User: The target is ureidoglycolate hydrolase from Hyphomicrobiales.

Target sequence: MRTLTLQPITEAAFAPFGHLLRVPAVGLPRLDLIEDMQNLRPSARLRLSLSSIAATQLPVTIEQMERHVASSQAFLPLACEGYLVVVAPHGLEGKPDLEGLRAFSVPGDCCINYRADTWHRPFTALHGPARFAVLTFVAGAPEDDQFVPLPEPVRIVA

Starting minibinder: MDDDLTPKEQAYVDFMFKKVDEFSKAGGTSPENIRAYAQSLVSGAPAELFKKLKTNPKLKALVKRLLGE

Backbone model:
Amino acid sequence: MRTLTLQPITEAAFAPFGHLLRVPAVGLPRLDLIEDMQNLRPSARLRLSLSSIAATQLPVTIEQMERHVASSQAFLPLACEGYLVVVAPHGLEGKPDLEGLRAFSVPGDCCINYRADTWHRPFTALHGPARFAVLTFVAGAPEDDQFVPLPEPVRIVA
Amino acid sequence: MDDDLTPKEQAYVDFMFKKVDEFSKAGGTSPENIRAYAQSLVSGAPAELFKKLKTNPKLKALVKRLLGE
Repeated sequence: MRTLTLQPITEAAFAPFGHLLRVPAVGLPRLDLIEDMQNLRPSARLRLSLSSIAATQLPVTIEQMERHVASSQAFLPLACEGYLVVVAPHGLEGKPDLEGLRAFSVPGDCCINYRADTWHRPFTALHGPARFAVLTFVAGAPEDDQFVPLPEPVRIVA
Repeated sequence: MDDDLTPKEQAYVDFMFKKVDEFSKAGGTSPENIRAYAQSLVSGAPAELFKKLKTNPKLKALVKRLLGE
């Protein structure tokens, strides 16, 4: 079983997978995210949802990853102490590249946006429960949500 | 094929062309959306390959082809 140590997220490390987004300080212009949102199938409609989840304690074991082939997916924390992001580059045969798998800790006041077709894990709260919004686009087609088992389980540790 | 690329980097380039072709054939999308999808694959390239794609003239031309430009 592969073990991966959690690392603090940086814009540079996350750039292959998506965008690390911070709310501008009071007095600065709003951050407009429309250029980062990807709705790449004509039949897709906006899906905006609100969720609450309990905290998860590390270590965790992951056994699969998911992707949204034709849609970006933005996660916008509303109340969150911190969360886990797990991503992977594309590997062979339309599967995630396990050697390139990354696990990040993300501050609760940071948002992220996954680019279309990015291998990732569901939002996972770390230091307390989280409340968050999700913005994505769905068409009801198979490429909306694809799940693939990892070649072997990966254990994420602090 | 390209002396400027390692075998792993060449494999990623081949992957990008394959995936863009598959995406376009899945139907119902505009040239702009196909280009946006392709740009996402370019942005997701391994760091050393990404640098080459931005700076090497042969590889910049390859990216233009991938983006349909």

Every structure and binding outcome here is a prediction drawn from a modelled interface, not a measurement.

The first candidate is F15M. I claim it binds better than the starting design. Agree or disagree?

Reply: Agree, it is predicted to bind better. In the binder's first helix, Met15 rests against target His90, as Phe15 did. Binder Lys19 now also reaches that histidine and forms a salt bridge with target Asp117, so the slimmer, flexible methionine may let its neighbour settle in. This becomes the working design.

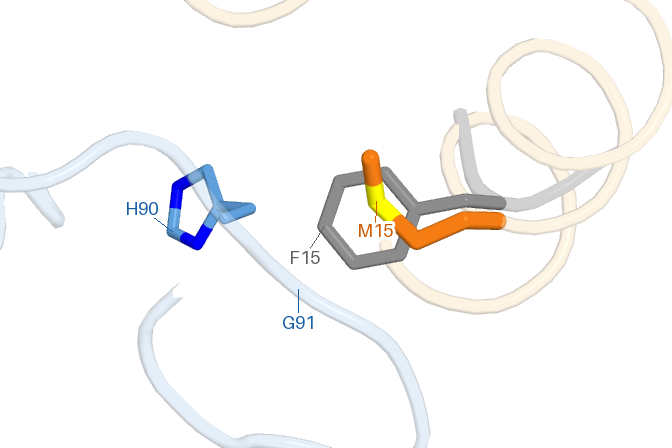
F15M beside target His90 and Gly91, with the old side chain gray, the new one orange and target residues blue. Here and below, any dashes link polar atoms that lie close in one sampled model; only those that persist from model to model count as bonds in the text.

User: Say what N33L does to the interaction.

Reply: It is predicted to loosen it greatly. Asn33, in the binder's second helix, lies against target Leu40 and hydrogen-bonds to its backbone. Leucine's side chain cannot make that bond, which may be why the candidate has no reliable placement. The working design stands.

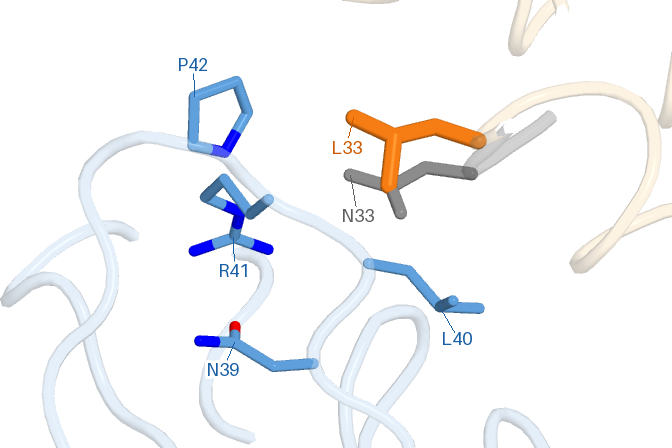
N33L near target Asn39, Leu40, Arg41 and Pro42.

User: Pick the word for binding with S43A: stronger or weaker?

Reply: Stronger, by prediction. In the second helix, binder Ser43 leans on target Arg115, whereas Ala43 only grazes target Ala15, Pro16 and Arg115. The contacts don't explain the gain, though alanine's preference for helices may contribute. S43A joins the working design.

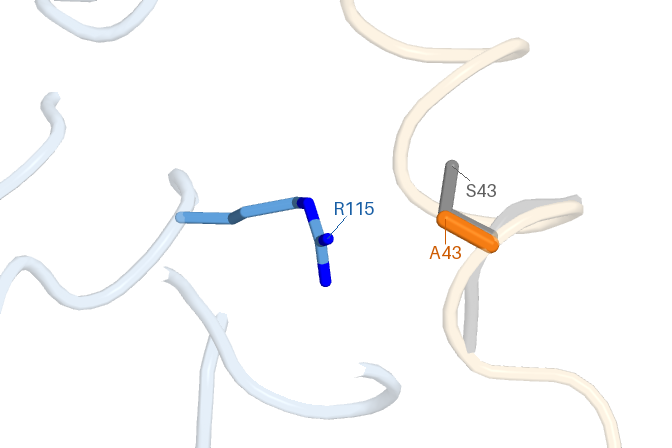
S43A beside target Arg115.

User: Does A11E/S40Q improve binding?

Reply: No, it is a large predicted regression, and neither mutation stays. Binder Ala11 skims target Leu92, while binder Ser40 hydrogen-bonds to target Gln38 and touches Arg115. The candidate has no dependable pose. Longer side chains may crowd either site, but their effects can't be separated.

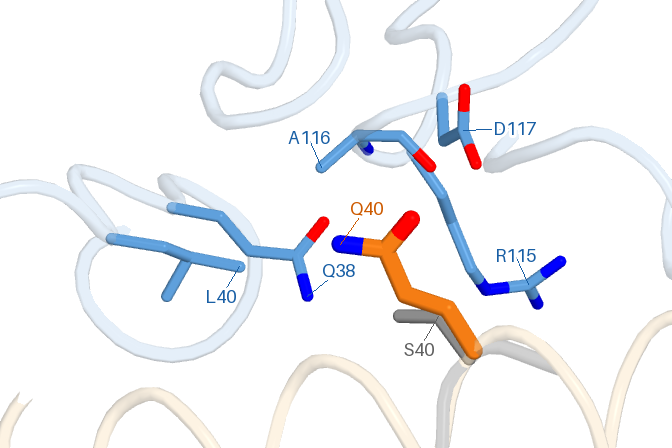
S40Q laid onto the earlier design's pose, near target Gln38, Leu40, Arg115 and Asp117.

User: Claim: K19R binds better than the working design. Agree or disagree?

Reply: Disagree; it is predicted to bind worse. Binder Arg19 keeps the salt bridge to target Asp117 and stays near the like-charged Arg67, but loses lysine's packing against target His90. Binder Met15 loses that histidine too, although binder Tyr12 and Gly44 gain contact with it. Since the charge is unchanged, shape probably matters here. Lys19 stays.

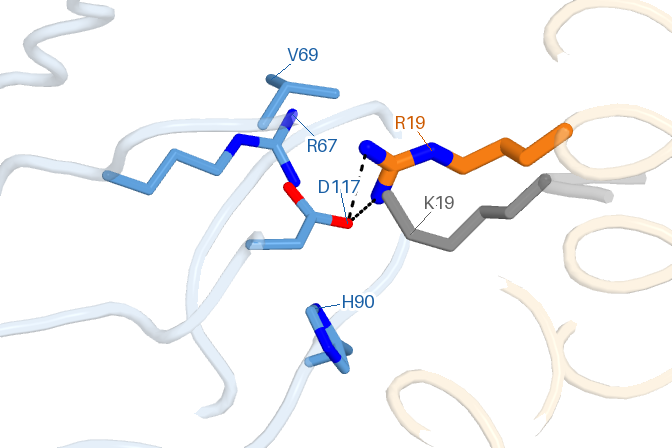
K19R among target Arg67, Val69, His90 and Asp117.

User: What does A26P do to the interaction?

Reply: It loosens it sharply in the prediction and is dropped. Binder Ala26 only brushes target Arg41, and Pro26 makes no lasting contact. Proline probably distorts the first helix, which would fit the losses elsewhere: binder Lys19 leaves target His90, and binder Asn33 loses its bond to target Leu40.

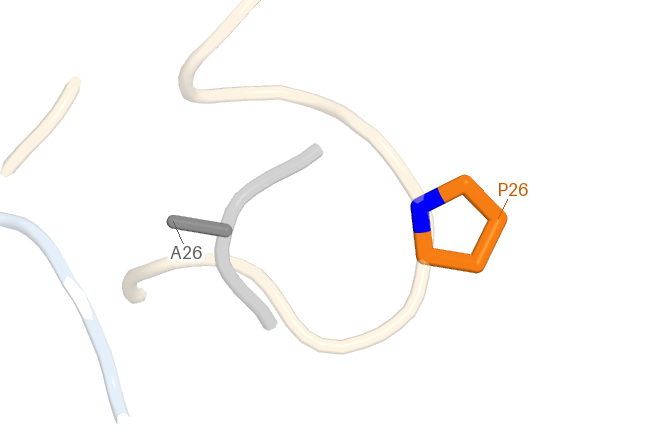
A26P with the old binder laid onto the new pose and no target residue close enough to draw.

User: Take N33L again, now with Ala43 in place. Stronger or weaker?

Reply: Much weaker, as computed. This time binder Leu33 sits against target Leu40, Arg41 and Pro42, but without asparagine's hydrogen bond. Binder Phe23 also parts from target Ala70, and binder Ser40 from target Arg115. Nonpolar contact seems a poor substitute for Asn33, which is retained.

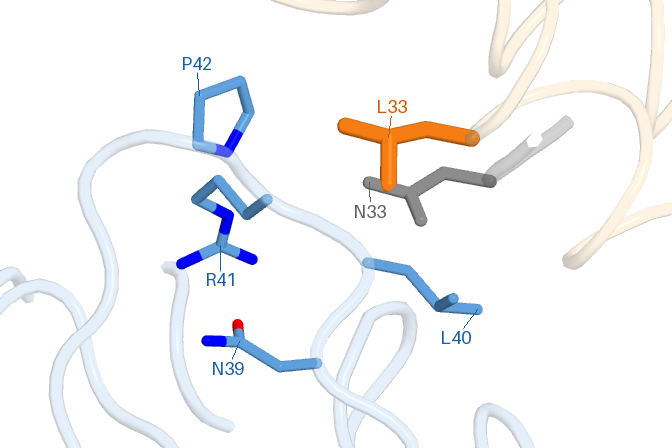
N33L alongside target Asn39, Leu40, Arg41 and Pro42.

User: Is F23L/N33Q/Y37H/L41M an improvement?

Reply: No, predicted binding falls steeply. Binder Phe23, Asn33 and Tyr37 all gather around target Leu40, while binder Leu41 lightly meets target His90. The candidate cannot be placed with confidence, perhaps because so much of that cluster changes at once. No single mutation can be blamed, and none is kept.

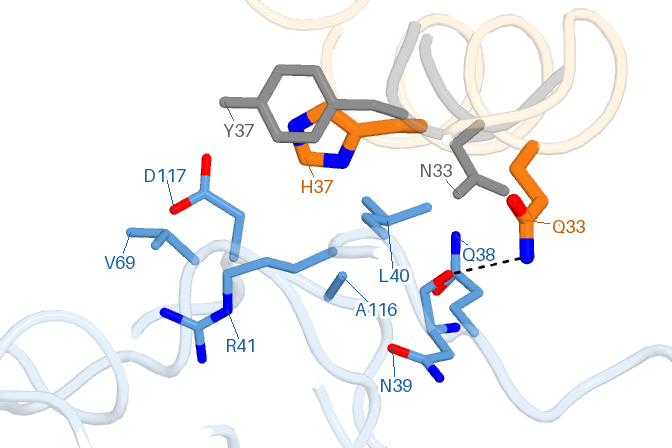
Y37H and N33Q near target Gln38, Asn39, Leu40, Val69 and Asp117.

User: I claim M15L/Y37H beats the working design. Do you agree?

Reply: I disagree; it is expected to bind far worse and is set aside. Binder Met15 contacts target His90, and binder Tyr37 spans target Leu40 and Asp117, hydrogen-bonding to the latter. No convincing pose emerges. Histidine may be too short to replace tyrosine, though M15L could also contribute.

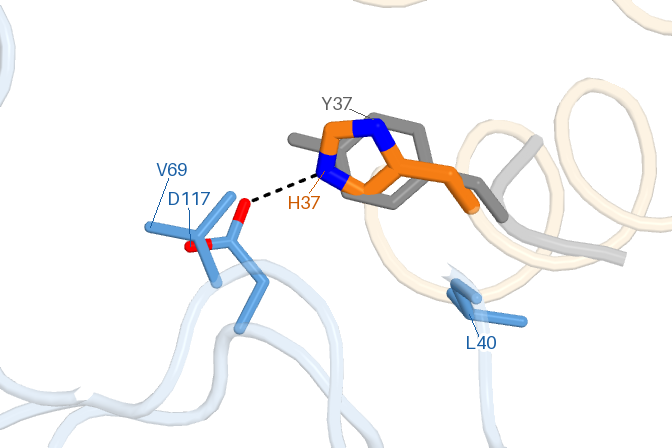
Y37H with target Leu40, Val69 and Asp117.

User: Say how F23I/Y37K affects the interaction.

Reply: It greatly loosens the modelled interaction, so the working design holds. Binder Phe23 covers target Leu40, Val69 and Ala70, and binder Tyr37 shares that leucine. With both rings gone, the binding arrangement is uncertain. Lysine could in principle pair with target Asp117, but that possibility apparently doesn't compensate.

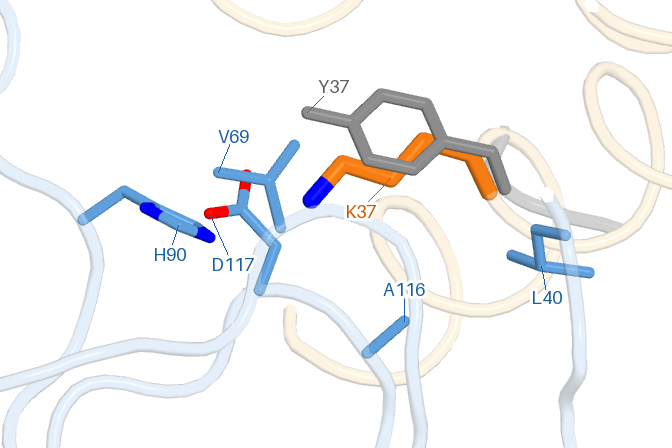
Y37K laid onto the earlier design's pose, near target Leu40, Val69, His90 and Asp117.

User: Stronger or weaker with G28N/A43G?

Reply: Far weaker, by prediction, and both are dropped. Binder Gly28, in a loop, has no persistent target contact, and binder Ala43 has only faint ones, so contacts don't explain why the pose becomes unreliable. The loop may need glycine's backbone freedom, or glycine at 43 may destabilize the second helix.

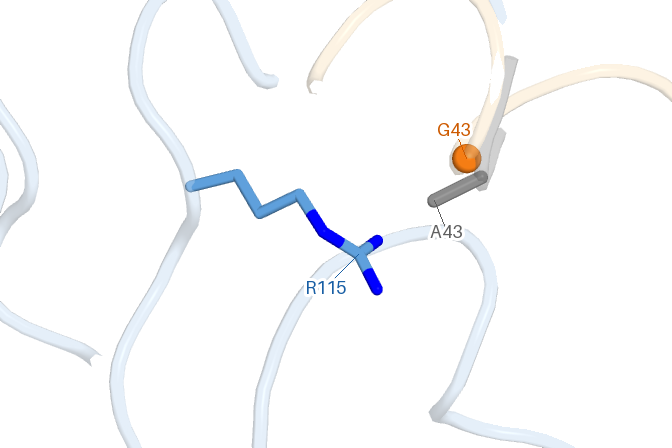
A43G next to target Arg115.

User: Does K19E/F23I represent an improvement?

Reply: No, a large computed regression, leaving the working design unchanged. There is no trustworthy pose to inspect. Binder Glu19 would put a negative charge where lysine pairs with target Asp117, and branched Ile23 may cover target Leu40, Val69 and Ala70 less well than phenylalanine. Either could be responsible.

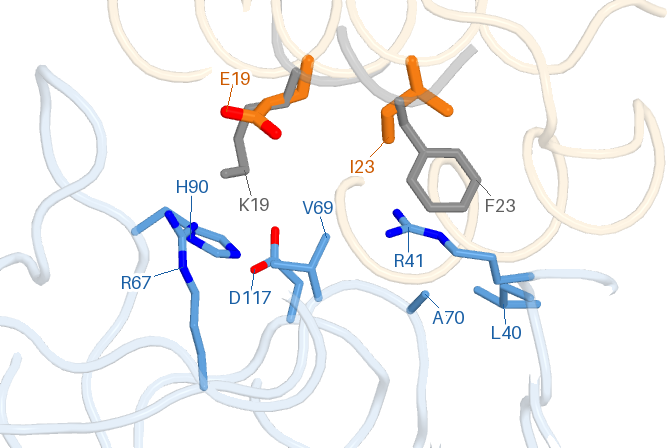
F23I and K19E laid onto the earlier design's pose, near target Leu40, Arg67, Val69, His90 and Asp117.

User: Claim: N33E makes a better binder. Agree or disagree?

Reply: Disagree; its predicted binding is far worse. The candidate finds no well-defined position on the target. Glutamate is longer, charged and lacks asparagine's hydrogen-bond donor. Together with N33L, this suggests that a compact amide suits the backbone around target Leu40. Binder Asn33 stays.

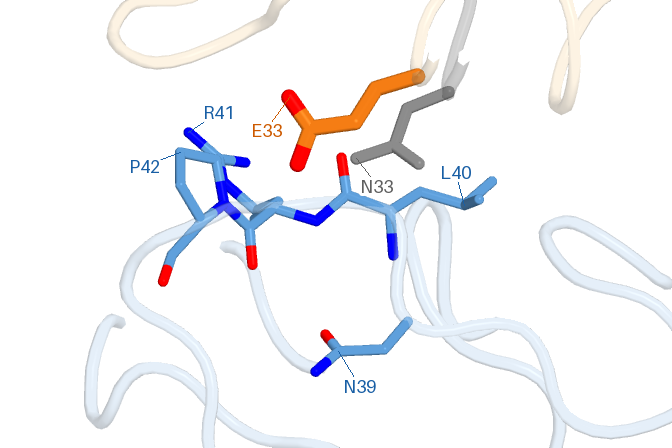
N33E near target Asn39, Leu40, Arg41 and Pro42.

User: What does G27Y/F50K do to the interaction?

Reply: It is predicted to tighten it. Binder Gly27, ending the first helix, has no stable contact in the working design, whereas Tyr27 lies against target Arg41, Val69 and Ala70. The bond to target Leu40's backbone passes from binder Asn33 to Thr29. Position 50, in the binder's third helix, has no steady contact either way, so the added ring is the likelier cause, though it isn't tested alone. Both mutations carry forward.

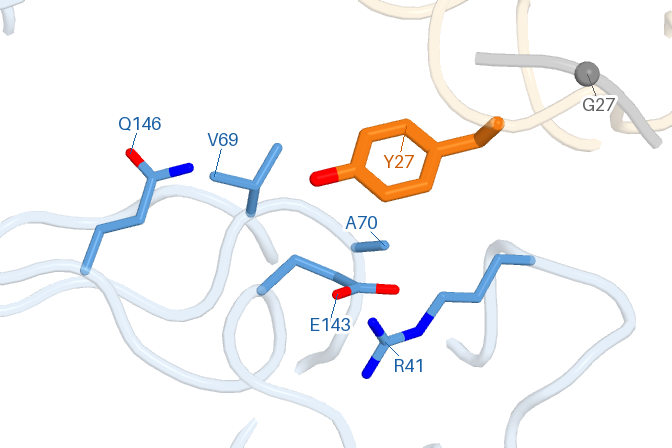
G27Y with the old binder laid onto the new pose, near target Arg41, Val69, Ala70 and Glu143.

User: Pick the word for F23L/A43M: stronger or weaker?

Reply: Weaker, in the prediction. Binder Leu23 keeps target Leu40 but gives up Val69 and Ala70. Binder Met43 presses on target Ala15, while binder Ser40 loses its hold on target Gln38 and Arg115. Leucine may lack reach, or methionine may displace the second helix. Neither is adopted.

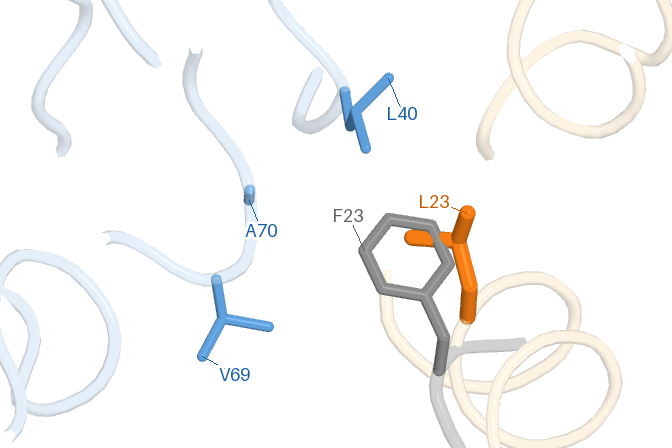
F23L beside target Leu40, Val69 and Ala70.

User: Does F23M/Y27M/T29A/L53E improve binding?

Reply: Yes, it is a predicted improvement and becomes the working design. Binder Met23 preserves phenylalanine's coverage of target Leu40, Val69 and Ala70. Binder Met27 keeps target Arg41 and trades Val69 and Ala70 for Glu143. Binder Ala29 gives up threonine's hydrogen bond, and position 53 still has no lasting contact.

Elsewhere, binder Ala11 meets target Leu92, and binder Tyr12 lies against target His90 and bonds to its backbone, while binder Met15 and Lys19 leave that histidine. The gain may reflect this resettling of the first helix, and no one mutation can take the credit.

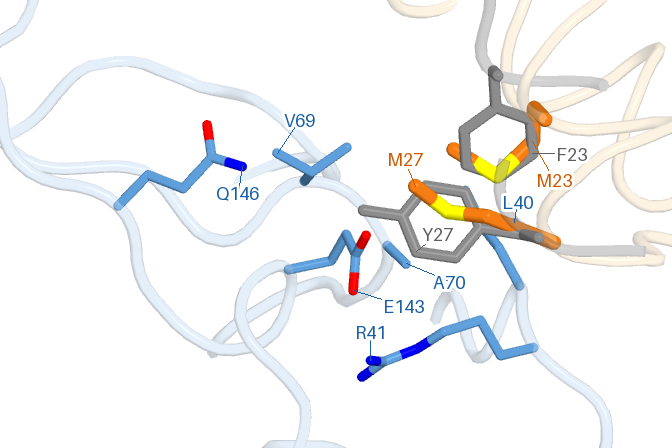
Y27M and F23M among target Leu40, Arg41, Val69, Ala70 and Glu143.

User: I claim M15Q/A43S/G44M/K50M binds better than the working design. Agree or disagree?

Reply: Disagree; it is computed to bind worse and isn't kept. Binder Gln15 swaps methionine's packing on target Gly91 and Leu92 for bonds to the backbone of Gly91 and Glu93. Binder Met44 contacts target Pro16, Phe17, Pro89 and His90, but loses glycine's backbone bond to His90. Binder Ser43 reverses an earlier gain, and Met50 loses lysine's faint touch on target Pro16. The new contacts apparently don't repay the losses.

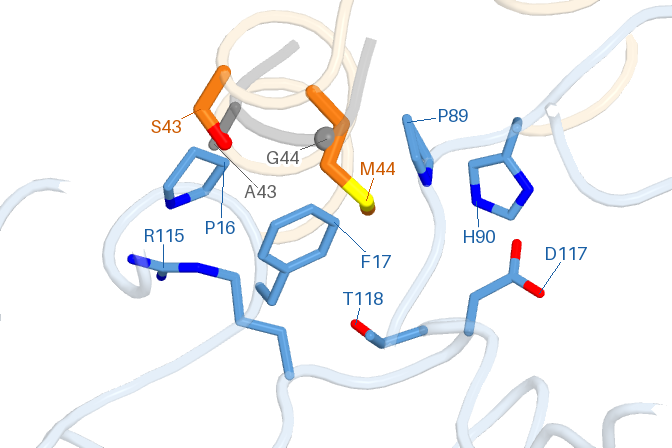
G44M and A43S near target Pro16, Phe17, Pro89, His90 and Arg115.

User: Say what K19R/M27L does to the interaction.

Reply: It is expected to loosen it, so both are left out. Binder Arg19 retains the salt bridge to target Asp117 and adds a hydrogen bond to His90. However, binder Leu27 holds target Glu143 without reaching Arg41, and binder Met15 lifts off target Gly91 and Leu92. K19R is also unfavorable alone in an earlier candidate, so leucine's share is unclear.

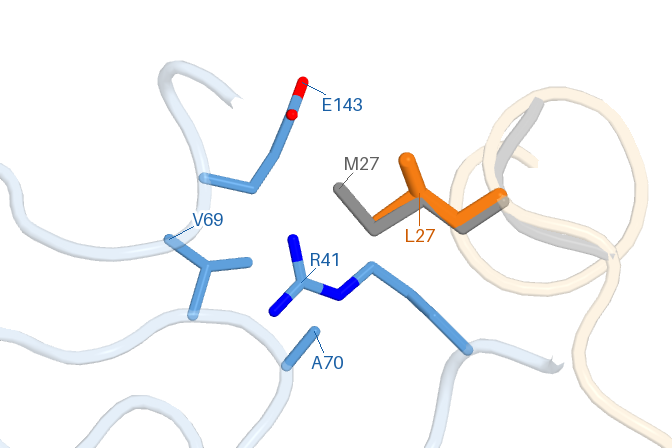
M27L beside target Arg41, Val69, Ala70 and Glu143.

User: Which design is best overall?

Reply: The one carrying F15M/F23M/G27M/T29A/S43A/F50K/L53E. It is predicted to bind far better than the start, with a confidently modelled interface.

Final sequence: MDDDLTPKEQAYVDMMFKKVDEMSKAMGASPENIRAYAQSLVAGAPAELKKKEKTNPKLKALVKRLLGE

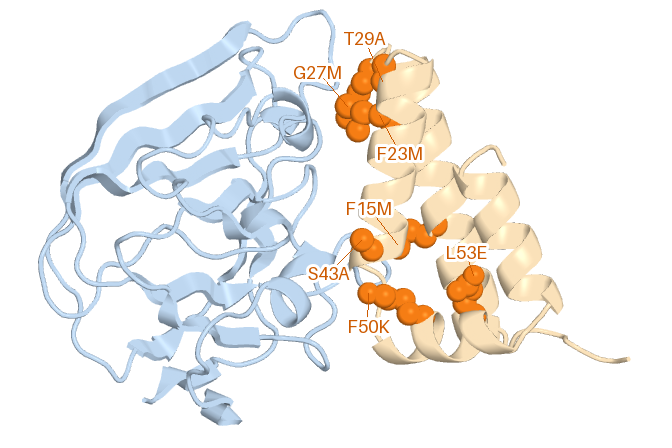
The whole final complex, with the target pale blue, the binder pale orange and side chains that differ from the start as orange spheres.

User: What does this target want from a binder?

Reply: The predictions favor a close fit around target Leu40. Binder position 23 suits a nonpolar side chain that also reaches target Val69 and Ala70, as phenylalanine and methionine do. Position 33 favors asparagine, which in the final design bonds to target Asn39's backbone. Binder Tyr37 and Lys19 both engage target Asp117, although the tyrosine is never changed alone. At binder position 27, the favored designs reach target Arg41 with tyrosine or methionine.

Along the target loop from His90 to Leu92, they favor packing from binder Ala11, Tyr12, Met15 and Leu41, with Tyr12 and Gly44 bonding to the loop's backbone. Near target Gln38 and Arg115, the small binder residues Ser40 and Ala43 fare best.

The clearest things to avoid in the binder are leucine or glutamate at 33, proline at 26 and arginine at 19, each predicted to weaken binding on its own. Leucine or isoleucine at 23 and histidine or lysine at 37 also look unfavorable, though that evidence comes only from combined mutations.